Sequence variants of a nanobody against a helix-turn-helix protein from Phascolarctobacterium

The target is a DNA-binding helix-turn-helix protein from Phascolarctobacterium; the sequence shown may be one domain of it.

Target sequence: MFAEKYRSIGLNILYYRRLKGLSQEALSIKAGLTRSYISKIERGAARCGLEVFFLIAQALEVDPAELISDLPPGTESAQK

Starting nanobody, numbered sequentially along the chain: QVQLQESGGGLVQAGGSLRLSCAASGRTDSIHAMGWFRQAPGKEREFVAAIRMRGGRTKYVDSVKGRFTISRDNSKNTVYLEMNSLKPEDTAVYYCGASNVPGLRLDDISKYNYWGQGTQVTVSS

All structures and outcomes here are computed, reflecting how good each interface is predicted to be, and no experiment supports them.

1. The first variant carries a single edit, G103N, in CDR3 of the nanobody. In the parent sequence, G103 has no side chain to offer; its backbone hydrogen-bonds to the backbone of the target's D63, a loop residue. The predicted effect of the edit is negative. The model no longer places the complex with confidence, so no new contacts can be read for N103. A likely reason is that even a mid-sized polar side chain crowds a spot where the two backbones meet closely. The parent sequence is unchanged.

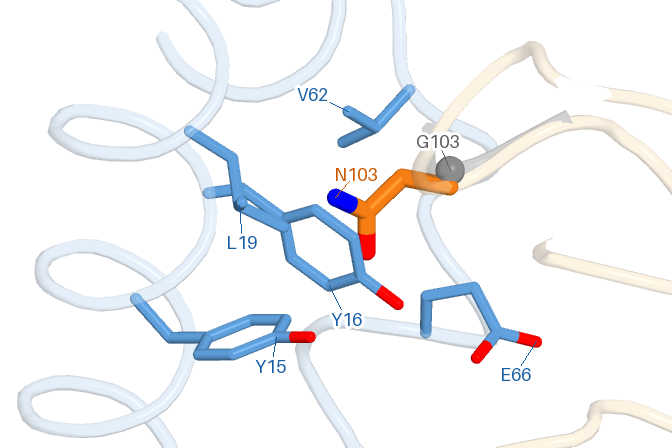
Close-up of G103N laid onto the parent pose, with the old side chain in gray, the new one in orange and target residues Y15, Y16, L19, V62 and E66 in blue. The close-ups each come from a single predicted structure, whose polar contacts are dashed; the discussion ignores those that don't recur across predictions.

2. The same glycine is edited again, this time to a large aromatic residue: G103Y. The contact at stake is once more the backbone pairing between the binder's G103 and the target's D63. This variant is a poorer predicted binder than the parent sequence, and its position on the target is not modelled reliably. Tyrosine could in principle stack on the target's own aromatic residues, but its bulk probably costs more here than its ring can return. G103 stays.

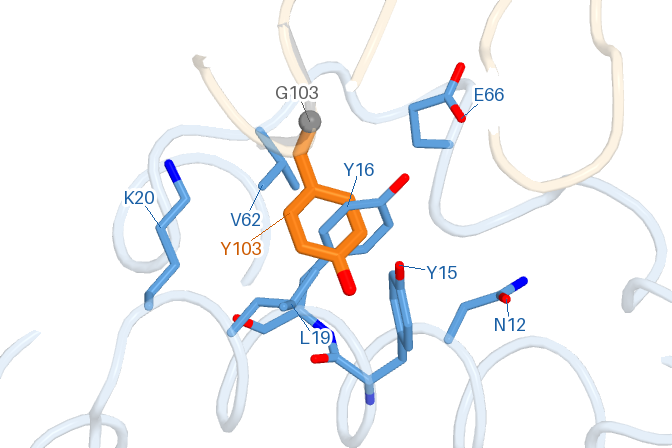
Close-up of G103Y laid onto the parent pose, with target residues N12, Y15, Y16, L19, K20, V62 and E66 drawn.

3. The next edit, R105K, swaps one positively charged CDR3 side chain for another. In the parent sequence, R105 lies against the target's D63, an acidic residue. The predicted effect is neutral: the variant and the parent sequence are about equal. K105 rests against D63 just as the arginine does, and the retained positive charge beside an acid plausibly explains why so little changes. With no gain to carry forward, R105 is kept.

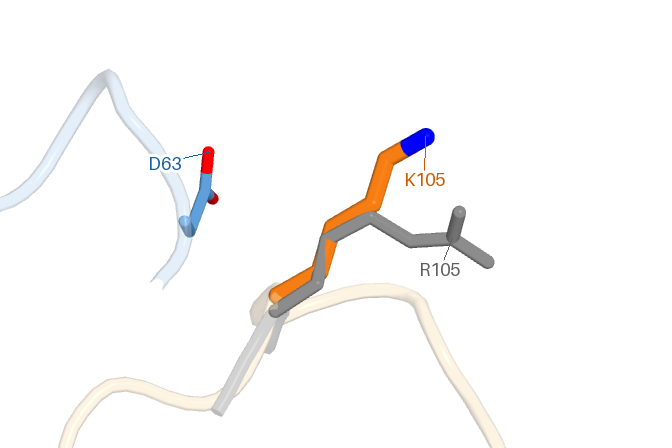
Close-up of R105K, with target residue D63 drawn.

4. Three edits come together in this variant: R54K and R57M in CDR2, and L104I in CDR3. R54 hydrogen-bonds to the target's N12 and lies against Y15 and P72. R57 forms salt bridges with the target's D63 and E66, while L104 only grazes D63. The combination is a poorer predicted binder, and the modelled complex is too uncertain to show what the new residues touch. Methionine has no charge with which to answer two acids, which may be part of the cause, but the three edits cannot be separated. None is carried forward.

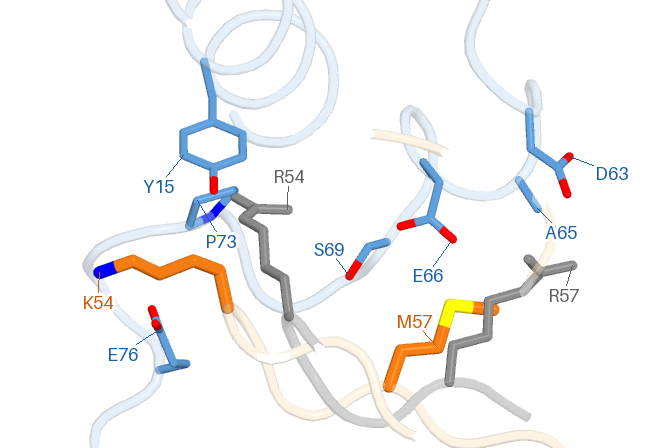
Close-up of R54K and R57M, with target residues Y15, D63, A65, E66, S69, P73 and E76 drawn.

5. Here R57 is edited alone, to the other long basic residue: R57K. The arginine in the parent sequence bridges two acids of the target, D63 in a loop and E66 in a helix. The predicted effect is negative, although the positive charge is kept, and the model gives no dependable view of K57. The broad, flat head group of arginine can engage two acids at once more readily than lysine's single amine, which is a plausible reason for the loss. R57 remains.

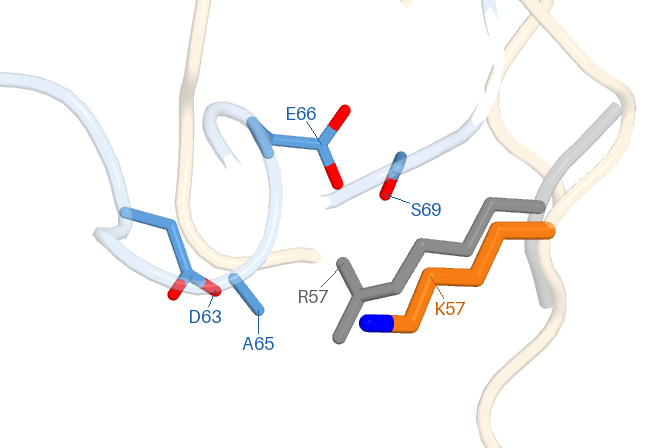
Close-up of R57K, with target residues D63, A65, E66 and S69 drawn.

6. Position 105 returns with a change of character, R105Y, which trades a charged side chain for an aromatic one that can still hydrogen-bond. The arginine it replaces touches only D63 of the target. This variant is a better predicted binder than the parent sequence. In the model, Y105 keeps the contact with D63 and also lies against the neighboring P64. Aromatic rings commonly pair well with proline, so this added contact probably accounts for the gain. Y105 is carried forward into the parent sequence.

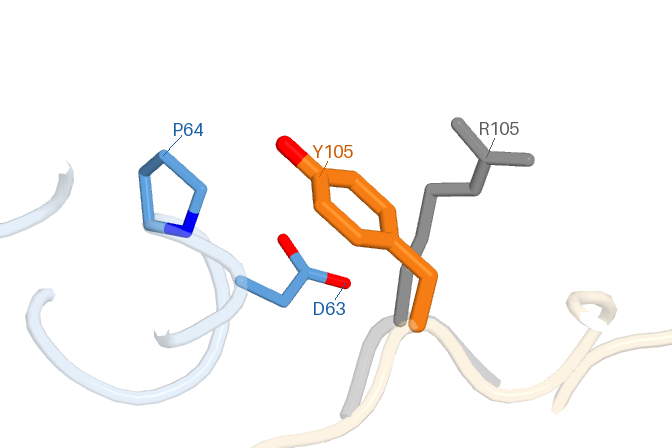
Close-up of R105Y, with target residues D63 and P64 drawn.

7. With Y105 in place, G103 is edited to histidine: G103H. As before, the glycine contributes a backbone-to-backbone hydrogen bond with the target's D63. The predicted effect is strongly negative, and the model loses its confident placement of the nanobody. Histidine is a ring-bearing side chain where the parent sequence has none, and the likeliest explanation is again a lack of room. The glycine is retained.

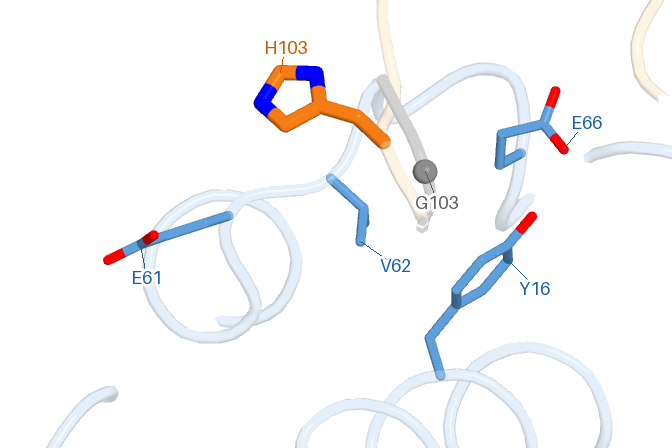
Close-up of G103H laid onto the parent pose, with target residues Y16, E61, V62 and E66 drawn.

8. V101R places a long, positively charged side chain near the start of the CDR3 contact region. V101 makes no steady contact with the target in the parent sequence, so there is little to lose and possibly something to gain. The variant is nonetheless a poorer predicted binder. R101 does form a salt bridge with the target's E61, but it also comes close to K20, which carries the same charge. Repulsion from that lysine may outweigh the new salt bridge. V101 stays.

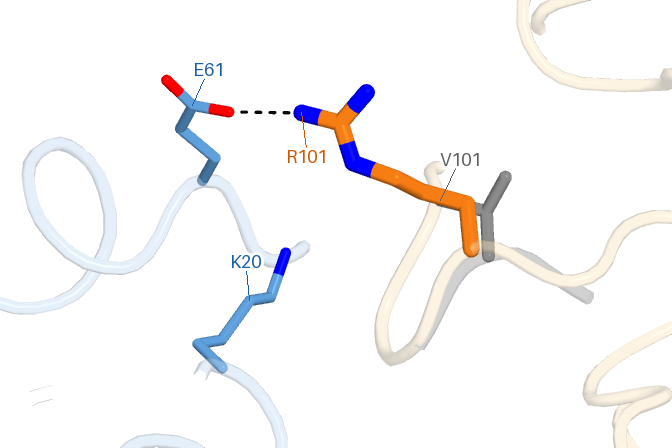
Close-up of V101R, with target residues K20 and E61 drawn.

9. This variant combines R52Y in CDR2 with L104K and Y105F in CDR3. In the parent sequence, R52 lies against the target's E66 and forms a salt bridge with it, L104 makes only slight contact with D63, and Y105 covers D63 and P64. Together the edits give a much poorer predicted binder, with no trustworthy arrangement at the interface. Losing the charge that pairs with E66 may contribute, but the bundle does not show which edit does the damage. All three parent residues are kept.

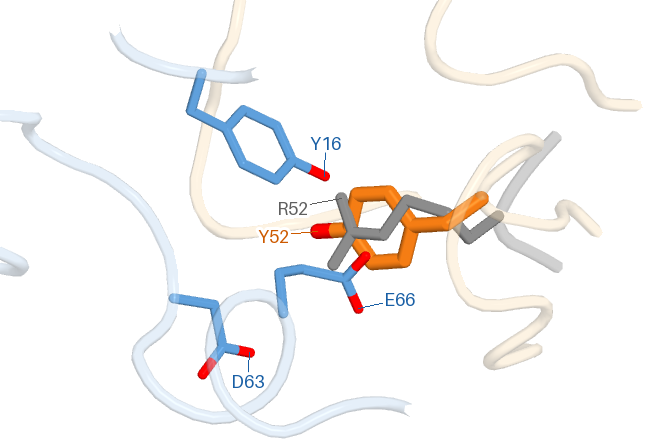
Close-up of R52Y, with target residues Y16, D63 and E66 drawn.

10. G55S is a small edit in CDR2, adding a hydroxyl group where the parent sequence has no side chain. G55 sits at the edge of the interface, just reaching the target's P72. The predicted effect is negative. S55 is modelled close to E66 instead, with only marginal contact and no hydrogen bond. Such minor differences do not really explain the drop, and the cause is left open. G55 stays for now in the parent sequence.

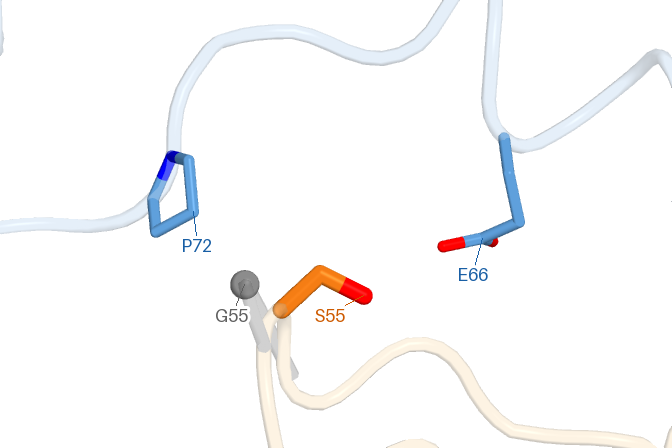
Close-up of G55S, with target residues E66 and P72 drawn.

11. The serine edit appears again in company: G55S, G103R and L104I. The residues replaced are G55, at the margin near the target's P72; G103, paired through its backbone with D63; and L104, which has slight contact with D63. This is a much poorer predicted binder than the parent sequence, and the new side chains cannot be placed reliably. A long arginine at 103 would probably disturb the close backbone pairing, though the other two edits may share the blame. Nothing is carried forward.

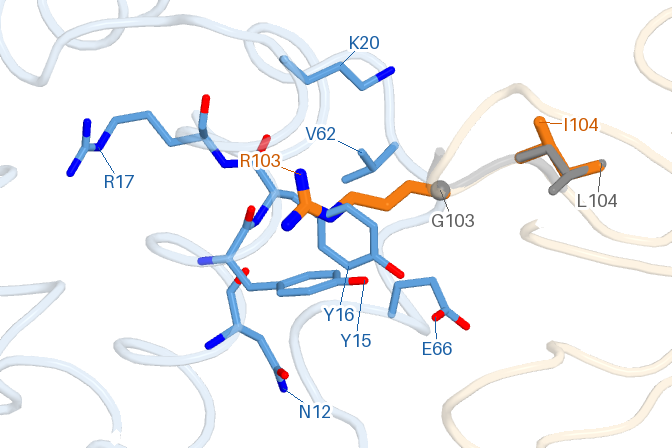
Close-up of G103R and L104I laid onto the parent pose, with target residues N12, Y15, Y16, R17, K20, V62 and E66 drawn.

12. Three edits are made at once: H32Y in CDR1, with R52S and G55S in CDR2. H32 lies against the target's L19, R52 forms a salt bridge with E66, and G55 only brushes P72. The predicted effect is positive. Y32 still covers L19, while S52 and S55 both hydrogen-bond to E66, and the unedited R54 gains contact with the target's Y16. Two small hydroxyl side chains may together satisfy E66 as well as the single arginine did, but the edits are not tested apart here. All three, Y32, S52 and S55, join the parent sequence.

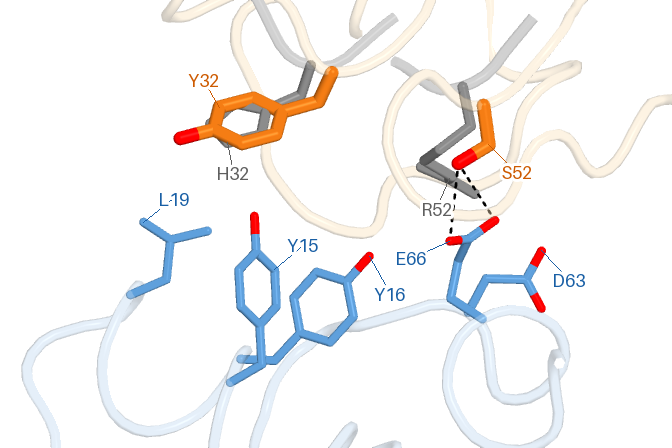
Close-up of R52S and H32Y, with target residues Y15, Y16, L19, D63 and E66 drawn.

13. R57E reverses the charge at a CDR2 position. In the parent sequence, R57 holds salt bridges to the target's D63 and E66 and also lies against A65 between them. The variant is a much poorer predicted binder, and the model no longer settles on one arrangement. The likely reason is electrostatic: glutamate puts a negative charge in front of two others, turning attraction into repulsion. R57 is kept.

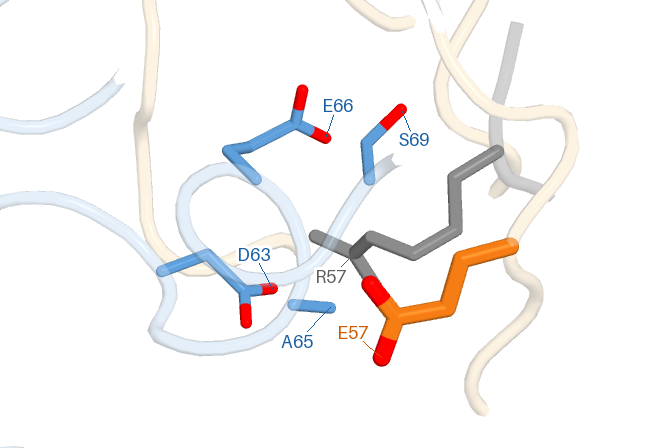
Close-up of R57E, with target residues D63, A65, E66 and S69 drawn.

14. P102F replaces a compact, rigid CDR3 residue with a large aromatic one. P102 nestles against Y16 and L19 on the target, and its backbone hydrogen-bonds to K20. The predicted effect is strongly negative, with no reliable pose for F102. The surface here is partly greasy, so hydrophobic character alone is evidently not enough; the phenylalanine ring is probably too large for the space the proline fills. P102 remains in the parent sequence.

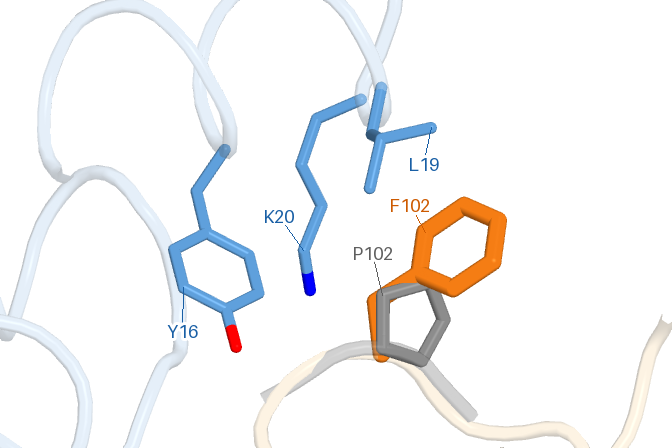
Close-up of P102F, with target residues Y16, L19 and K20 drawn.

15. This variant joins R54S in CDR2 to G103K and Y105W in CDR3. R54 hydrogen-bonds to the target's N12 and spreads over Y15, Y16 and P72; G103 pairs through its backbone with D63; Y105 lies against D63 and P64. The combination is a much poorer predicted binder, and its interface is not resolved with confidence. Serine is too short to replace the broad contacts of R54, which may be one cause, but the individual effects cannot be told apart. The parent sequence stands.

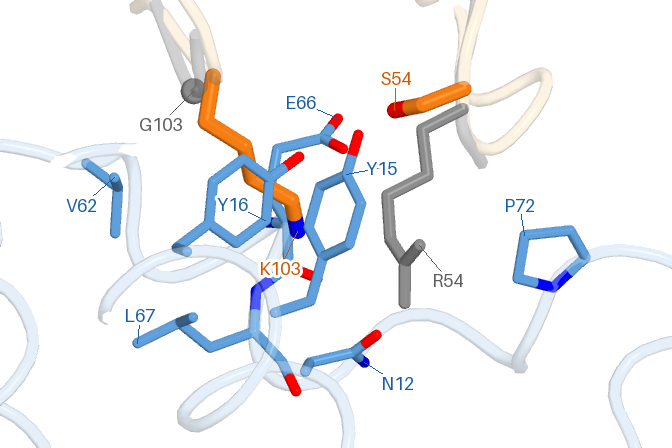
Close-up of G103K and R54S laid onto the parent pose, with target residues N12, Y15, Y16, V62, E66, L67 and P72 drawn.

16. L104D changes a hydrophobic CDR3 residue to an acidic one. L104 has only fleeting contact with the target's D63. The predicted effect is negative. D104 stays in the same marginal contact, R57 gains some contact with E66, and Y105 loses its contact with P64. A new negative charge close to the target's own aspartate is likely to be unfavorable. L104 is retained.

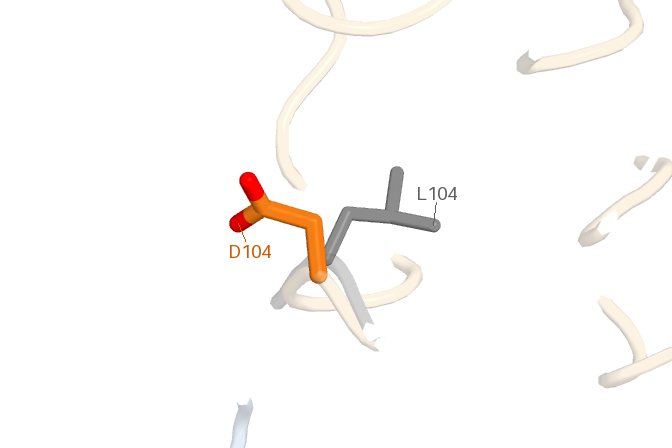
Close-up of L104D, with no target residue near enough to be drawn.

17. Three loops or loop edges are edited together: Y32V in CDR1, S55D in CDR2 and L106D in CDR3. Y32 covers the target's L19, S55 hydrogen-bonds to E66, and L106 sits at the fringe of D63. The result is a much poorer predicted binder without a dependable pose. Two of the edits bring acids toward acidic target residues, so repulsion is a reasonable suspect, although the loss of the tyrosine ring could matter too. None of the edits is adopted.

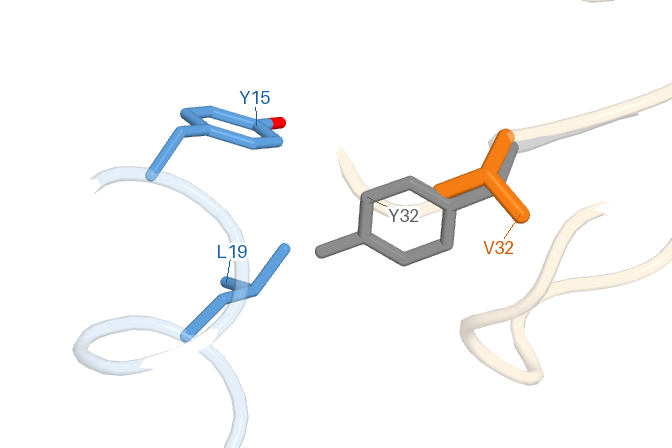
Close-up of Y32V laid onto the parent pose, with target residues Y15 and L19 drawn.

18. L104A trims the side chain at position 104 to a single methyl group. The leucine it replaces has only slight contact with the target's D63. This variant is a better predicted binder than the parent sequence. A104 has the same slight contact, so the listed contacts do not explain the improvement; perhaps a large hydrophobic side chain with little to cover is simply a poor fit there. A104 is carried forward.

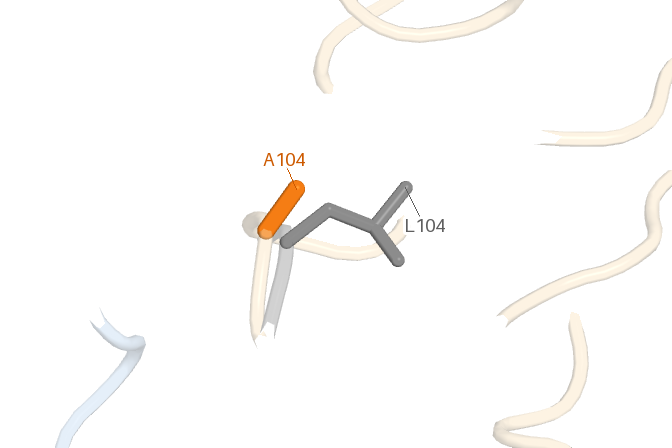
Close-up of L104A, with no target residue near enough to be drawn.

The overall best design is this last variant, which combines H32Y, R52S, G55S, L104A and R105Y and is a much better predicted binder than the starting nanobody.

Final nanobody: QVQLQESGGGLVQAGGSLRLSCAASGRTDSIYAMGWFRQAPGKEREFVAAISMRSGRTKYVDSVKGRFTISRDNSKNTVYLEMNSLKPEDTAVYYCGASNVPGAYLDDISKYNYWGQGTQVTVSS

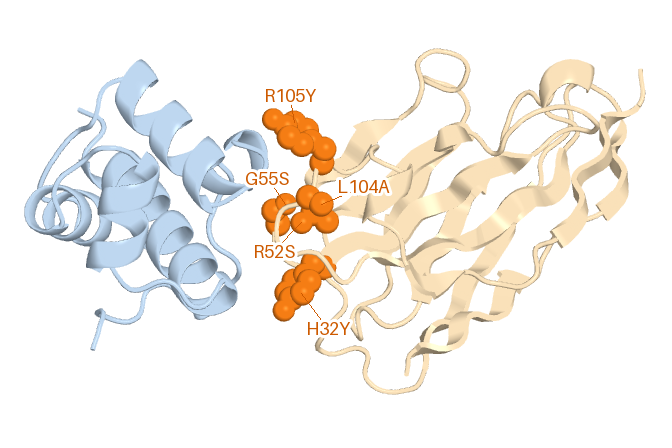
The whole final complex, with the target in pale blue, the binder in pale orange and the side chains that differ from the starting design as orange spheres.

What the predictions favor against this target is a nanobody that answers its acidic patch, D63 and E66, and fits closely over the neighboring helix surface around Y15, Y16 and L19. Position 57 calls for arginine: lysine is poorer there and glutamate much poorer. Position 103 calls for glycine, since asparagine, tyrosine and histidine each do worse alone, and arginine and lysine appear only in combinations that fail. Proline suits position 102, where phenylalanine is strongly unfavorable. At 105, tyrosine improves on arginine by reaching P64; phenylalanine and tryptophan are tried only alongside other edits, so their own effects remain unknown.

Other lessons are less certain. R54 makes broad contacts and is best kept, though its replacements are never tested alone. Tyrosine at 32 and serines at 52 and 55 do well as a set, but G55S alone is negative in the earlier background, so the serine's value may depend on its partners. At 104, a small neutral alanine is favored over leucine, and aspartate is disfavored.

The features to avoid are added bulk at 103, acidic side chains facing D63 or E66, and a positive charge close to K20, even when it finds an acid nearby.